A binder for the GIN domain-containing protein of Sphingomonas, a putative auto-transporter adhesin head, has to cover a sheet of mixed chemistry. Serines and small to medium hydrophobic side chains lie among arginines and acidic residues, so burying the nonpolar surface also means finding partners for polar groups that lose their water.

The target sequence is: MRTGALALPLLLAPLPALAAERVFSVGSFERVRVDGPFEVRIEAGASPGATASGERQLIERIAVAVNGGTLSVRLGTGGWGETFRADNAAPPVIVLRTPRLNSLAVSAGANVTVNRMAGQRVELSLAGSGRVEAARVDADQLAASLVGAGTITAGGQANRTRLITDGPGTIDASGLLTKDLTVLLTGPGETRARARYTASVTNTGLGKVTVAGDATCTVRSAGGGPVSCGKPAAK

The starting design, a 74-residue minibinder, is: SSEEENNRLFERLYGRLMRMIGDGLKSGLLSEEAAMRIMEKLQVLLETLDRVEQIHEIQRLQWEVMDEVEEGAQ

Predicted structure:
Amino acid sequence: MRTGALALPLLLAPLPALAAERVFSVGSFERVRVDGPFEVRIEAGASPGATASGERQLIERIAVAVNGGTLSVRLGTGGWGETFRADNAAPPVIVLRTPRLNSLAVSAGANVTVNRMAGQRVELSLAGSGRVEAARVDADQLAASLVGAGTITAGGQANRTRLITDGPGTIDASGLLTKDLTVLLTGPGETRARARYTASVTNTGLGKVTVAGDATCTVRSAGGGPVSCGKPAAK
Amino acid sequence: SSEEENNRLFERLYGRLMRMIGDGLKSGLLSEEAAMRIMEKLQVLLETLDRVEQIHEIQRLQWEVMDEVEEGAQ
Repeated sequence: MRTGALALPLLLAPLPALAAERVFSVGSFERVRVDGPFEVRIEAGASPGATASGERQLIERIAVAVNGGTLSVRLGTGGWGETFRADNAAPPVIVLRTPRLNSLAVSAGANVTVNRMAGQRVELSLAGSGRVEAARVDADQLAASLVGAGTITAGGQANRTRLITDGPGTIDASGLLTKDLTVLLTGPGETRARARYTASVTNTGLGKVTVAGDATCTVRSAGGGPVSCGKPAAK
Repeated sequence: SSEEENNRLFERLYGRLMRMIGDGLKSGLLSEEAAMRIMEKLQVLLETLDRVEQIHEIQRLQWEVMDEVEEGAQ
């Protein structure tokens, strides 16, 4: 009798852990605040939306709310923030969608990217060691401020731009075409920019300011840090 | 530790704001009316916001000082 059936052992392999997802029900917003060690992508030009993905125990602690046209992303209450680190796991990824964004405030080590910010006044704020990348700004006024060791990168265009760098971090607005520029740098950090018509630079420490373009510059460098800026103002 | 970092960042921003206001008044480019308006907004944010919100809102007051100083220089 011919019995040719071979019983193959069933190989039980552990399935890889799958990323969990949360969808947040959010109303309209044009301003975003991020306070936590998240990776955030903001997609302007789409209907309002918010999703988070990552390890379940991490994303369950994320709080998302909209109040007064401002969407906030933070760690939930209860003291998690000091011990919330992604040492053993990738940081949570949060995707935010809005028709238009004109304000972004970031703290607590977030890495935030936004494709476009637009409005009569556009505002960028970074506190601490995080990162903000605004690929395209379209504004009458741009105001950006950095306190700490983080990095702000901004491209696009504005009529008037104000940059404040405080501490060892960097604002890189060299891809931003602005008519008029005001720069304040305090501490050892760096500010890079470009100006078409006028630039006013105050450098109080040893940090570096570079302003590309042919703007008429007024420079105050009390701390002796290097400043490179277009054409000196007429005597 | 993050509370300590936030406190340090706030203290830097507060000191910078006070210096910017003082320099603006000394130069005459910041009016006393504008300085009072900015100080009133500062008092409100200190009384109503948590430290993280205070950090971001005080940066906005610094931009307002720069705006007022630039207008005064016209």

Every complex described here is a computed model, and every binding outcome is a prediction rather than a measurement.

The binder meets the sheet with helix 1, from Leu9 to Met20, and helix 3, from Val52 to Glu70. Each variant makes one mutation in the working design, the best binder so far, and is compared with it.

The first mutation is D67E in helix 3, where Asp67 forms salt bridges with the target's Arg121 and Arg162. The variant scores far above the start and becomes the working design. Glu67 keeps these bridges, and the binder's Glu70 gains a hydrogen bond to target Thr182. On helix 1, Arg16 leaves target Ile164 and Asp166 for Thr186. The extra methylene probably lets the same charges pair while the helices settle more favorably.

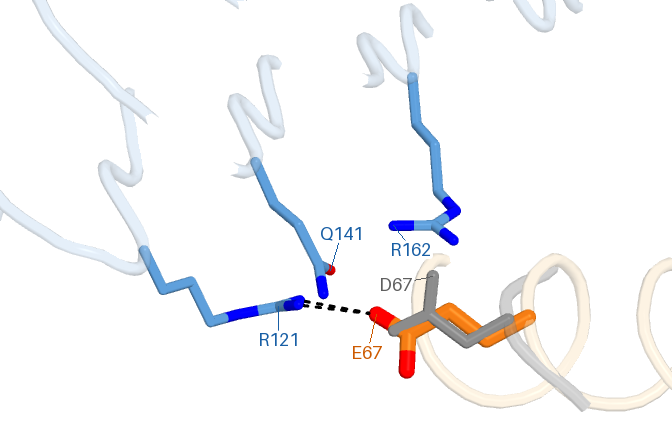
D67E is shown with the old side chain in gray, the new one in orange and target Arg121, Gln141 and Arg162 in blue. The close-ups each come from a single predicted structure, whose polar contacts are dashed; a bond that most other predictions lack is treated as absent in the text.

One turn along, E70Q replaces a glutamate that pairs with target Arg160 and Arg162 and hydrogen-bonds to Thr182. This variant is predicted to bind far more weakly, so Glu70 stays. Gln70 only grazes Thr182. Since glutamine is nearly the same size as glutamate, the missing negative charge is the likely cause.

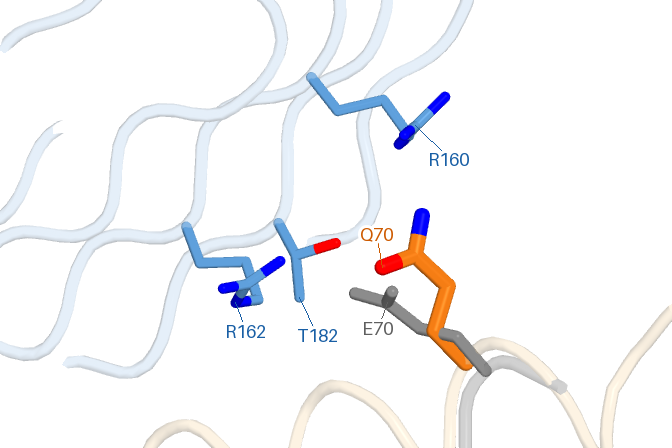
E70Q is shown with target Arg160, Arg162 and Thr182.

M66I puts a branched side chain where the binder's Met66 lies against target Arg162, Ile164 and Thr182. It scores below the working design and is dropped. Ile66 still meets Arg162 and Ile164 but not Thr182, and the binder's His56 trades its hydrogen bond with target Ser125 for one with Asp35. In this setting, the shorter side chain seems to cover the patch less fully.

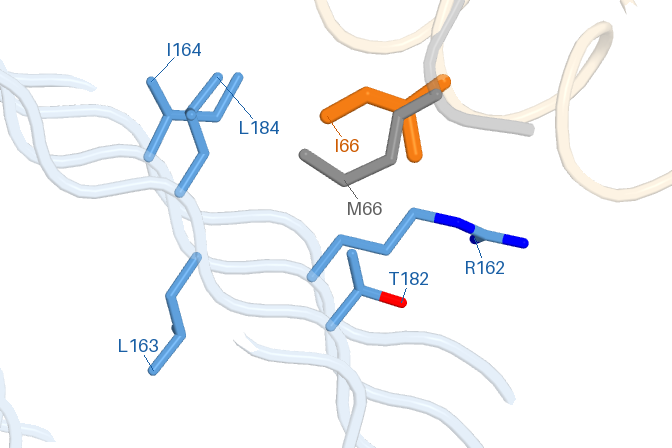
M66I is shown with target Arg162, Leu163, Ile164, Thr182 and Leu184.

Near the start of helix 3, E53R reverses the charge of a glutamate paired with target Arg33. Predicted binding is far weaker, and Glu53 is retained. Arg53 places its positive charge close to Arg33, which probably turns an attraction into a repulsion.

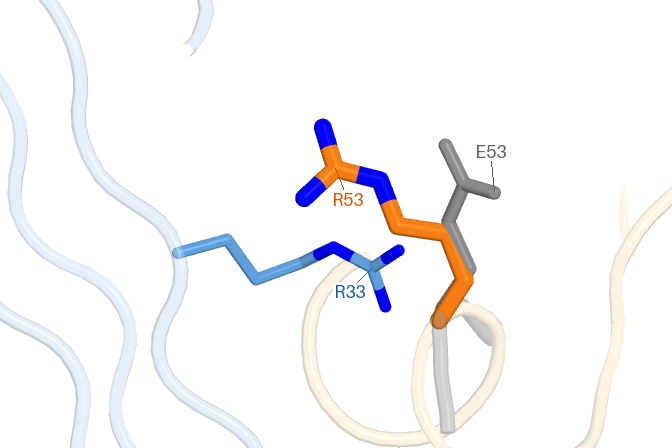
E53R is shown beside target Arg33.

R60E makes the opposite reversal at the binder's Arg60, the salt-bridge partner of target Glu123. The variant scores far below the working design and is set aside. Its complex cannot be modelled reliably, so the new contacts are unknown. Repulsion between Glu60 and the target's glutamate is a reasonable inference.

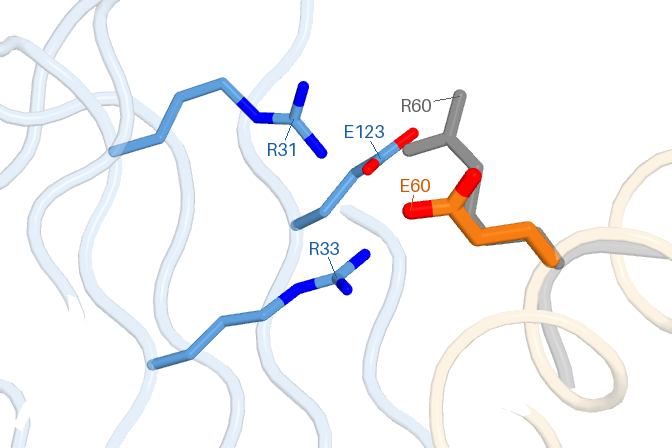
R60E is shown with target Arg31, Arg33 and Glu123.

On helix 1, L13Y substitutes an aromatic ring for a leucine that rests on target Val147. The variant is predicted to bind far more weakly and is not kept. Here too the binder's placement is uncertain. A plausible explanation is that the bulky, rigid tyrosine has too little room between helix and sheet.

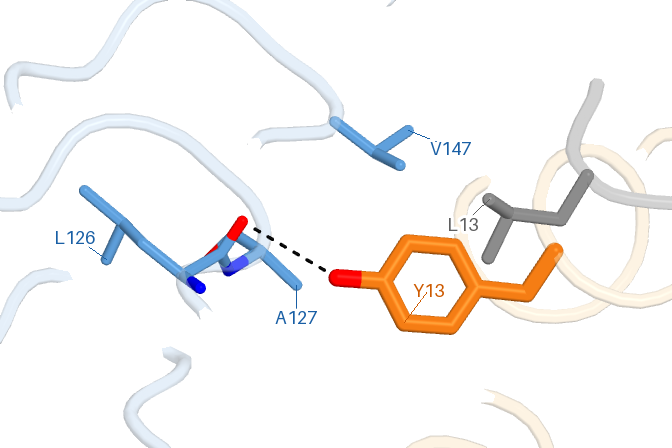
L13Y is shown with target Leu126, Ala127 and Val147.

L13A trims the same leucine, lying on target Val147, to a methyl group. This variant scores above the working design and replaces it. Ala13 hardly reaches Val147, but the binder's Leu9 now touches target Gly128, and its Trp63 takes over from Gln59 in hydrogen-bonding to target Ser145. Together with the tyrosine result, this suggests that a small residue at position 13 lets its neighbors seat better.

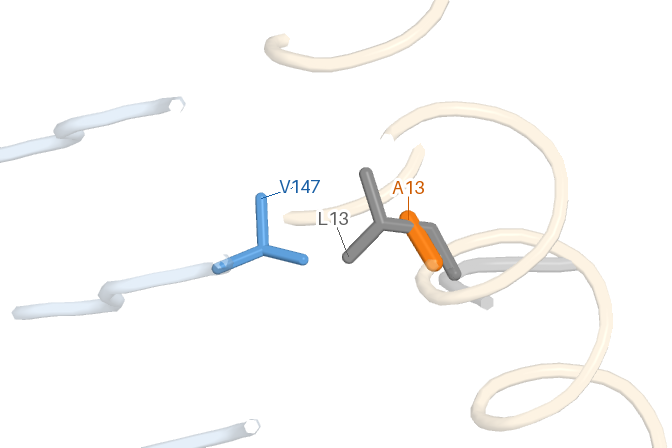
L13A is shown beside target Val147.

Q59N shortens the binder's Gln59, which hydrogen-bonds to target Ser125 and lies against Ser145. Predicted binding is about the same, and the working design keeps glutamine. Asn59 makes the same contacts, so an amide of either length appears to suit these serines.

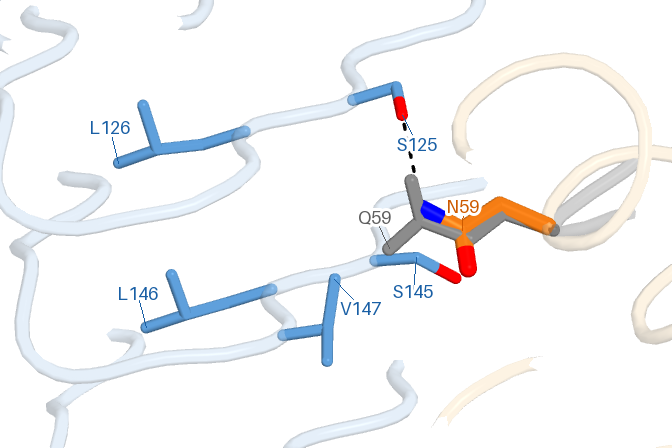
Q59N is shown with target Ser125, Leu126, Ser145, Leu146 and Val147.

M20V alters a helix 1 methionine that reaches across to target Leu184. The variant scores below the working design, so Met20 remains. Val20 makes only glancing contact with Leu184, while the binder's Gln62 comes to rest on target Ile164. Valine is hydrophobic too, but is probably too short to span the gap.

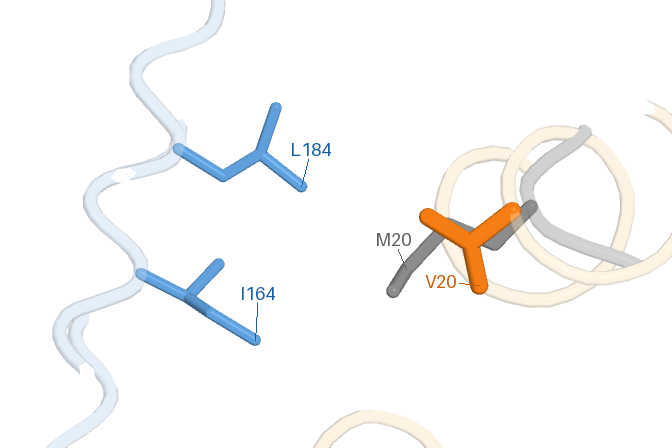
M20V is shown with target Ile164 and Leu184.

In the working design, Gln62 of helix 3 only brushes target Ser145 and Ile164, and Q62V makes it nonpolar. The variant is predicted to bind more weakly and is discarded. Val62 does pack against Ile164, but the binder's Arg16 loses its packing with target Thr186. That loss, or the low helix propensity of a β-branched residue, may outweigh the new contact.

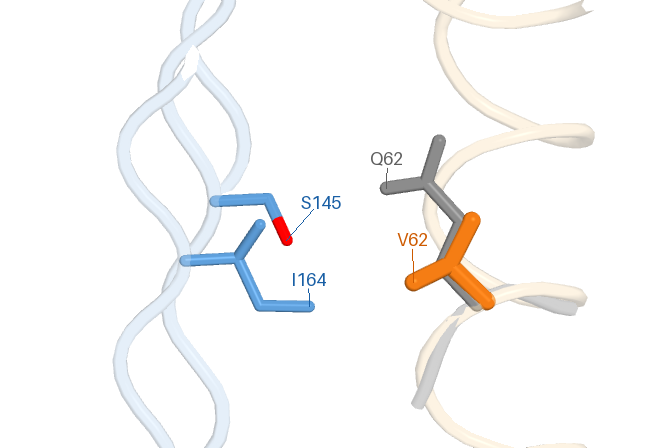
Q62V is shown with target Ser145 and Ile164.

M66I is now made with Ala13 present, again replacing a methionine that touches target Arg162, Ile164 and Thr182. It scores about level with the working design, which keeps Met66. This time Ile66 holds all those contacts and adds Leu184. Isoleucine may be adequate when the binder sits so that it can cover the patch, a reminder that a mutation's effect can depend on the rest of the sequence.

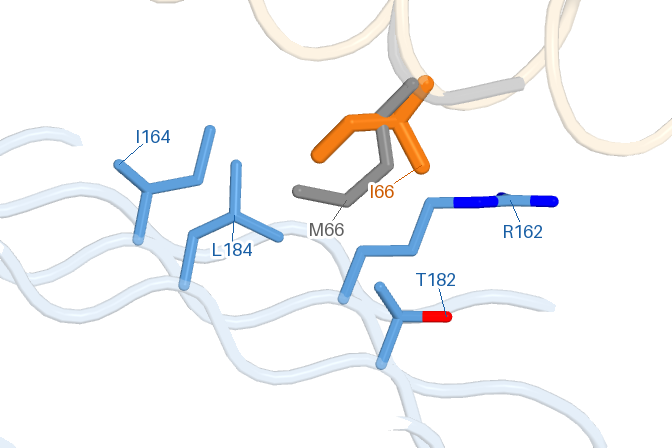
M66I is shown with target Arg162, Ile164, Thr182 and Leu184.

L9V shortens the helix 1 leucine that covers target Ala127, Gly128 and Val147. The variant scores far below the working design, and Leu9 stays. Val9 touches only Val147. Alanine and glycine project very little from the target, so the binder probably has to supply the reach that closes the space above them.

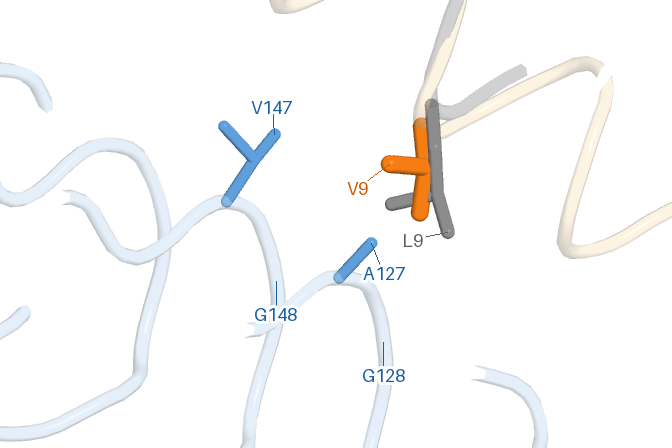
L9V is shown with target Ala127, Gly128, Val147 and Gly148.

L45A falls in helix 2, where Leu45 has no consistent contact with the target. The variant is predicted to bind more tightly and becomes the working design. Ala45 has no lasting contact either, yet hydrogen bonds shift on helix 3. Gln59 exchanges target Ser125 for Ser145 and the backbone of Leu126, while the binder's Trp63 moves its bond from target Ser145 to the backbone of Ala144. Altered packing among the binder's helices could be responsible, but contacts at position 45 do not explain the gain.

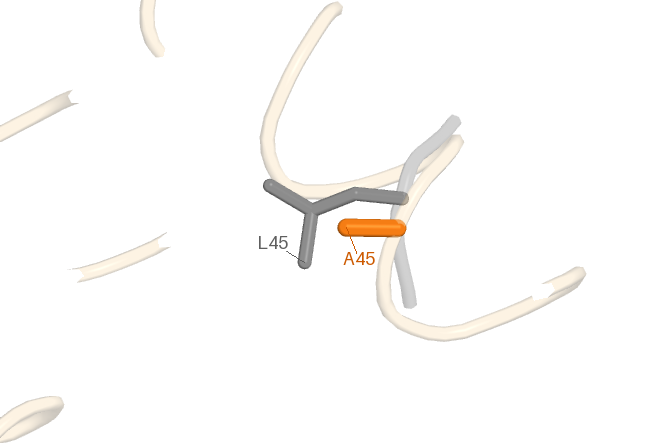
L45A is shown with no target residue near enough to draw.

With Ala45 in place, L9V again changes the leucine lying over target Ala127, Gly128 and Val147. It scores below the working design and is not carried forward. Val9 once more retains only Val147, and the binder's His56 leaves target Ser125 and hydrogen-bonds to Asp35. The same loss of coverage in both backgrounds supports the idea that position 9 needs leucine's length.

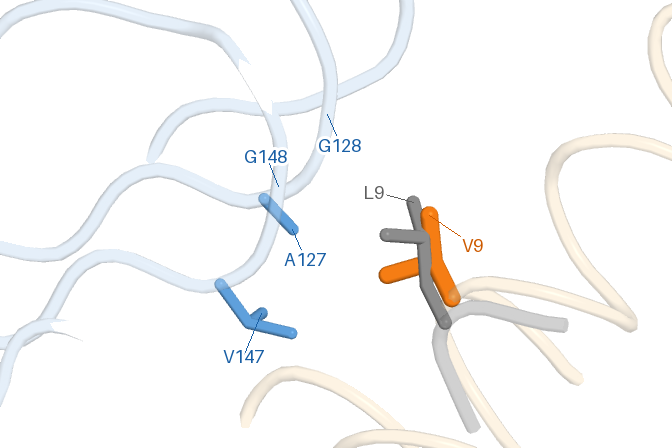
L9V in the Ala45 background is shown with target Ala127, Gly128, Val147 and Gly148.

W63N puts a small amide in place of the binder's Trp63, which spreads over target Glu123, Leu124, Ala143, Ala144, Ser145 and Ile164 and hydrogen-bonds to the Ala144 backbone. The variant is predicted to bind far more weakly, so tryptophan stays. Asn63 manages only to touch Ala143 and hydrogen-bond to Ser145, and the binder's Glu67 loses its salt bridge to target Arg162. The broad indole probably both buries the sheet and steadies neighboring interactions.

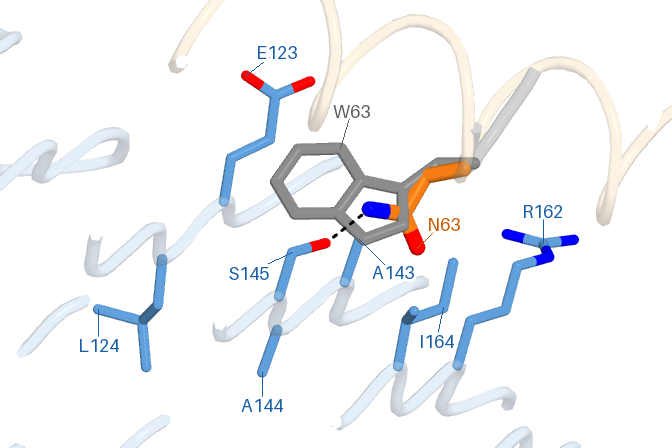
W63N is shown with target Glu123, Leu124, Ala143, Ala144, Ser145, Arg162 and Ile164.

The best design of the series carries D67E, L13A and L45A. It scores far above the starting design, and its interface is modelled with confidence.

Its sequence is: SSEEENNRLFERAYGRLMRMIGDGLKSGLLSEEAAMRIMEKLQVALETLDRVEQIHEIQRLQWEVMEEVEEGAQ

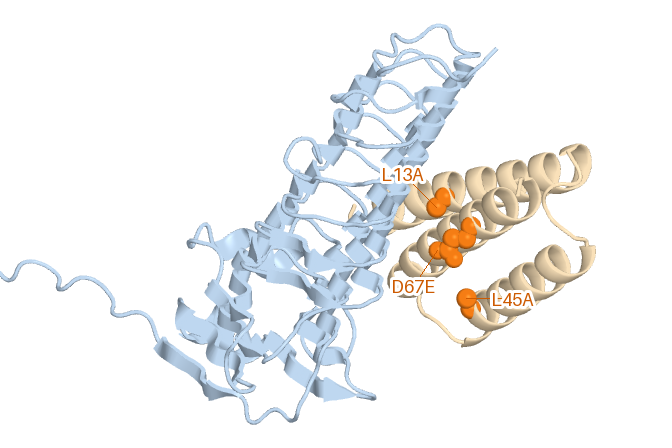
The whole final complex is shown with the target in pale blue, the binder in pale orange and the side chains changed by L13A, L45A and D67E as orange spheres.

For this target, the predictions favor a binder whose hydrophobic side chains are large enough to reach the sheet. Trp63 lies across several strands, Leu9 covers target Ala127, Gly128 and Val147, and Met20 extends to target Leu184. Methionine is the safer choice at binder position 66, where isoleucine at best matches it. Alanine is preferred to leucine at position 13 and, away from the interface, at 45.

Around this core, the predictions favor complementary charge: Glu53 facing target Arg33, Arg60 facing target Glu123, and Glu67 and Glu70 facing the target's cluster of Arg121, Arg160 and Arg162, with glutamate preferred to aspartate at 67. Either glutamine or asparagine serves at binder position 59, beside the target's serines. The changes predicted to weaken binding, and so best avoided, are neutralizing or reversing the paired charges, shrinking Trp63, placing a bulky ring at 13, and using valine at 9, 20 or 62.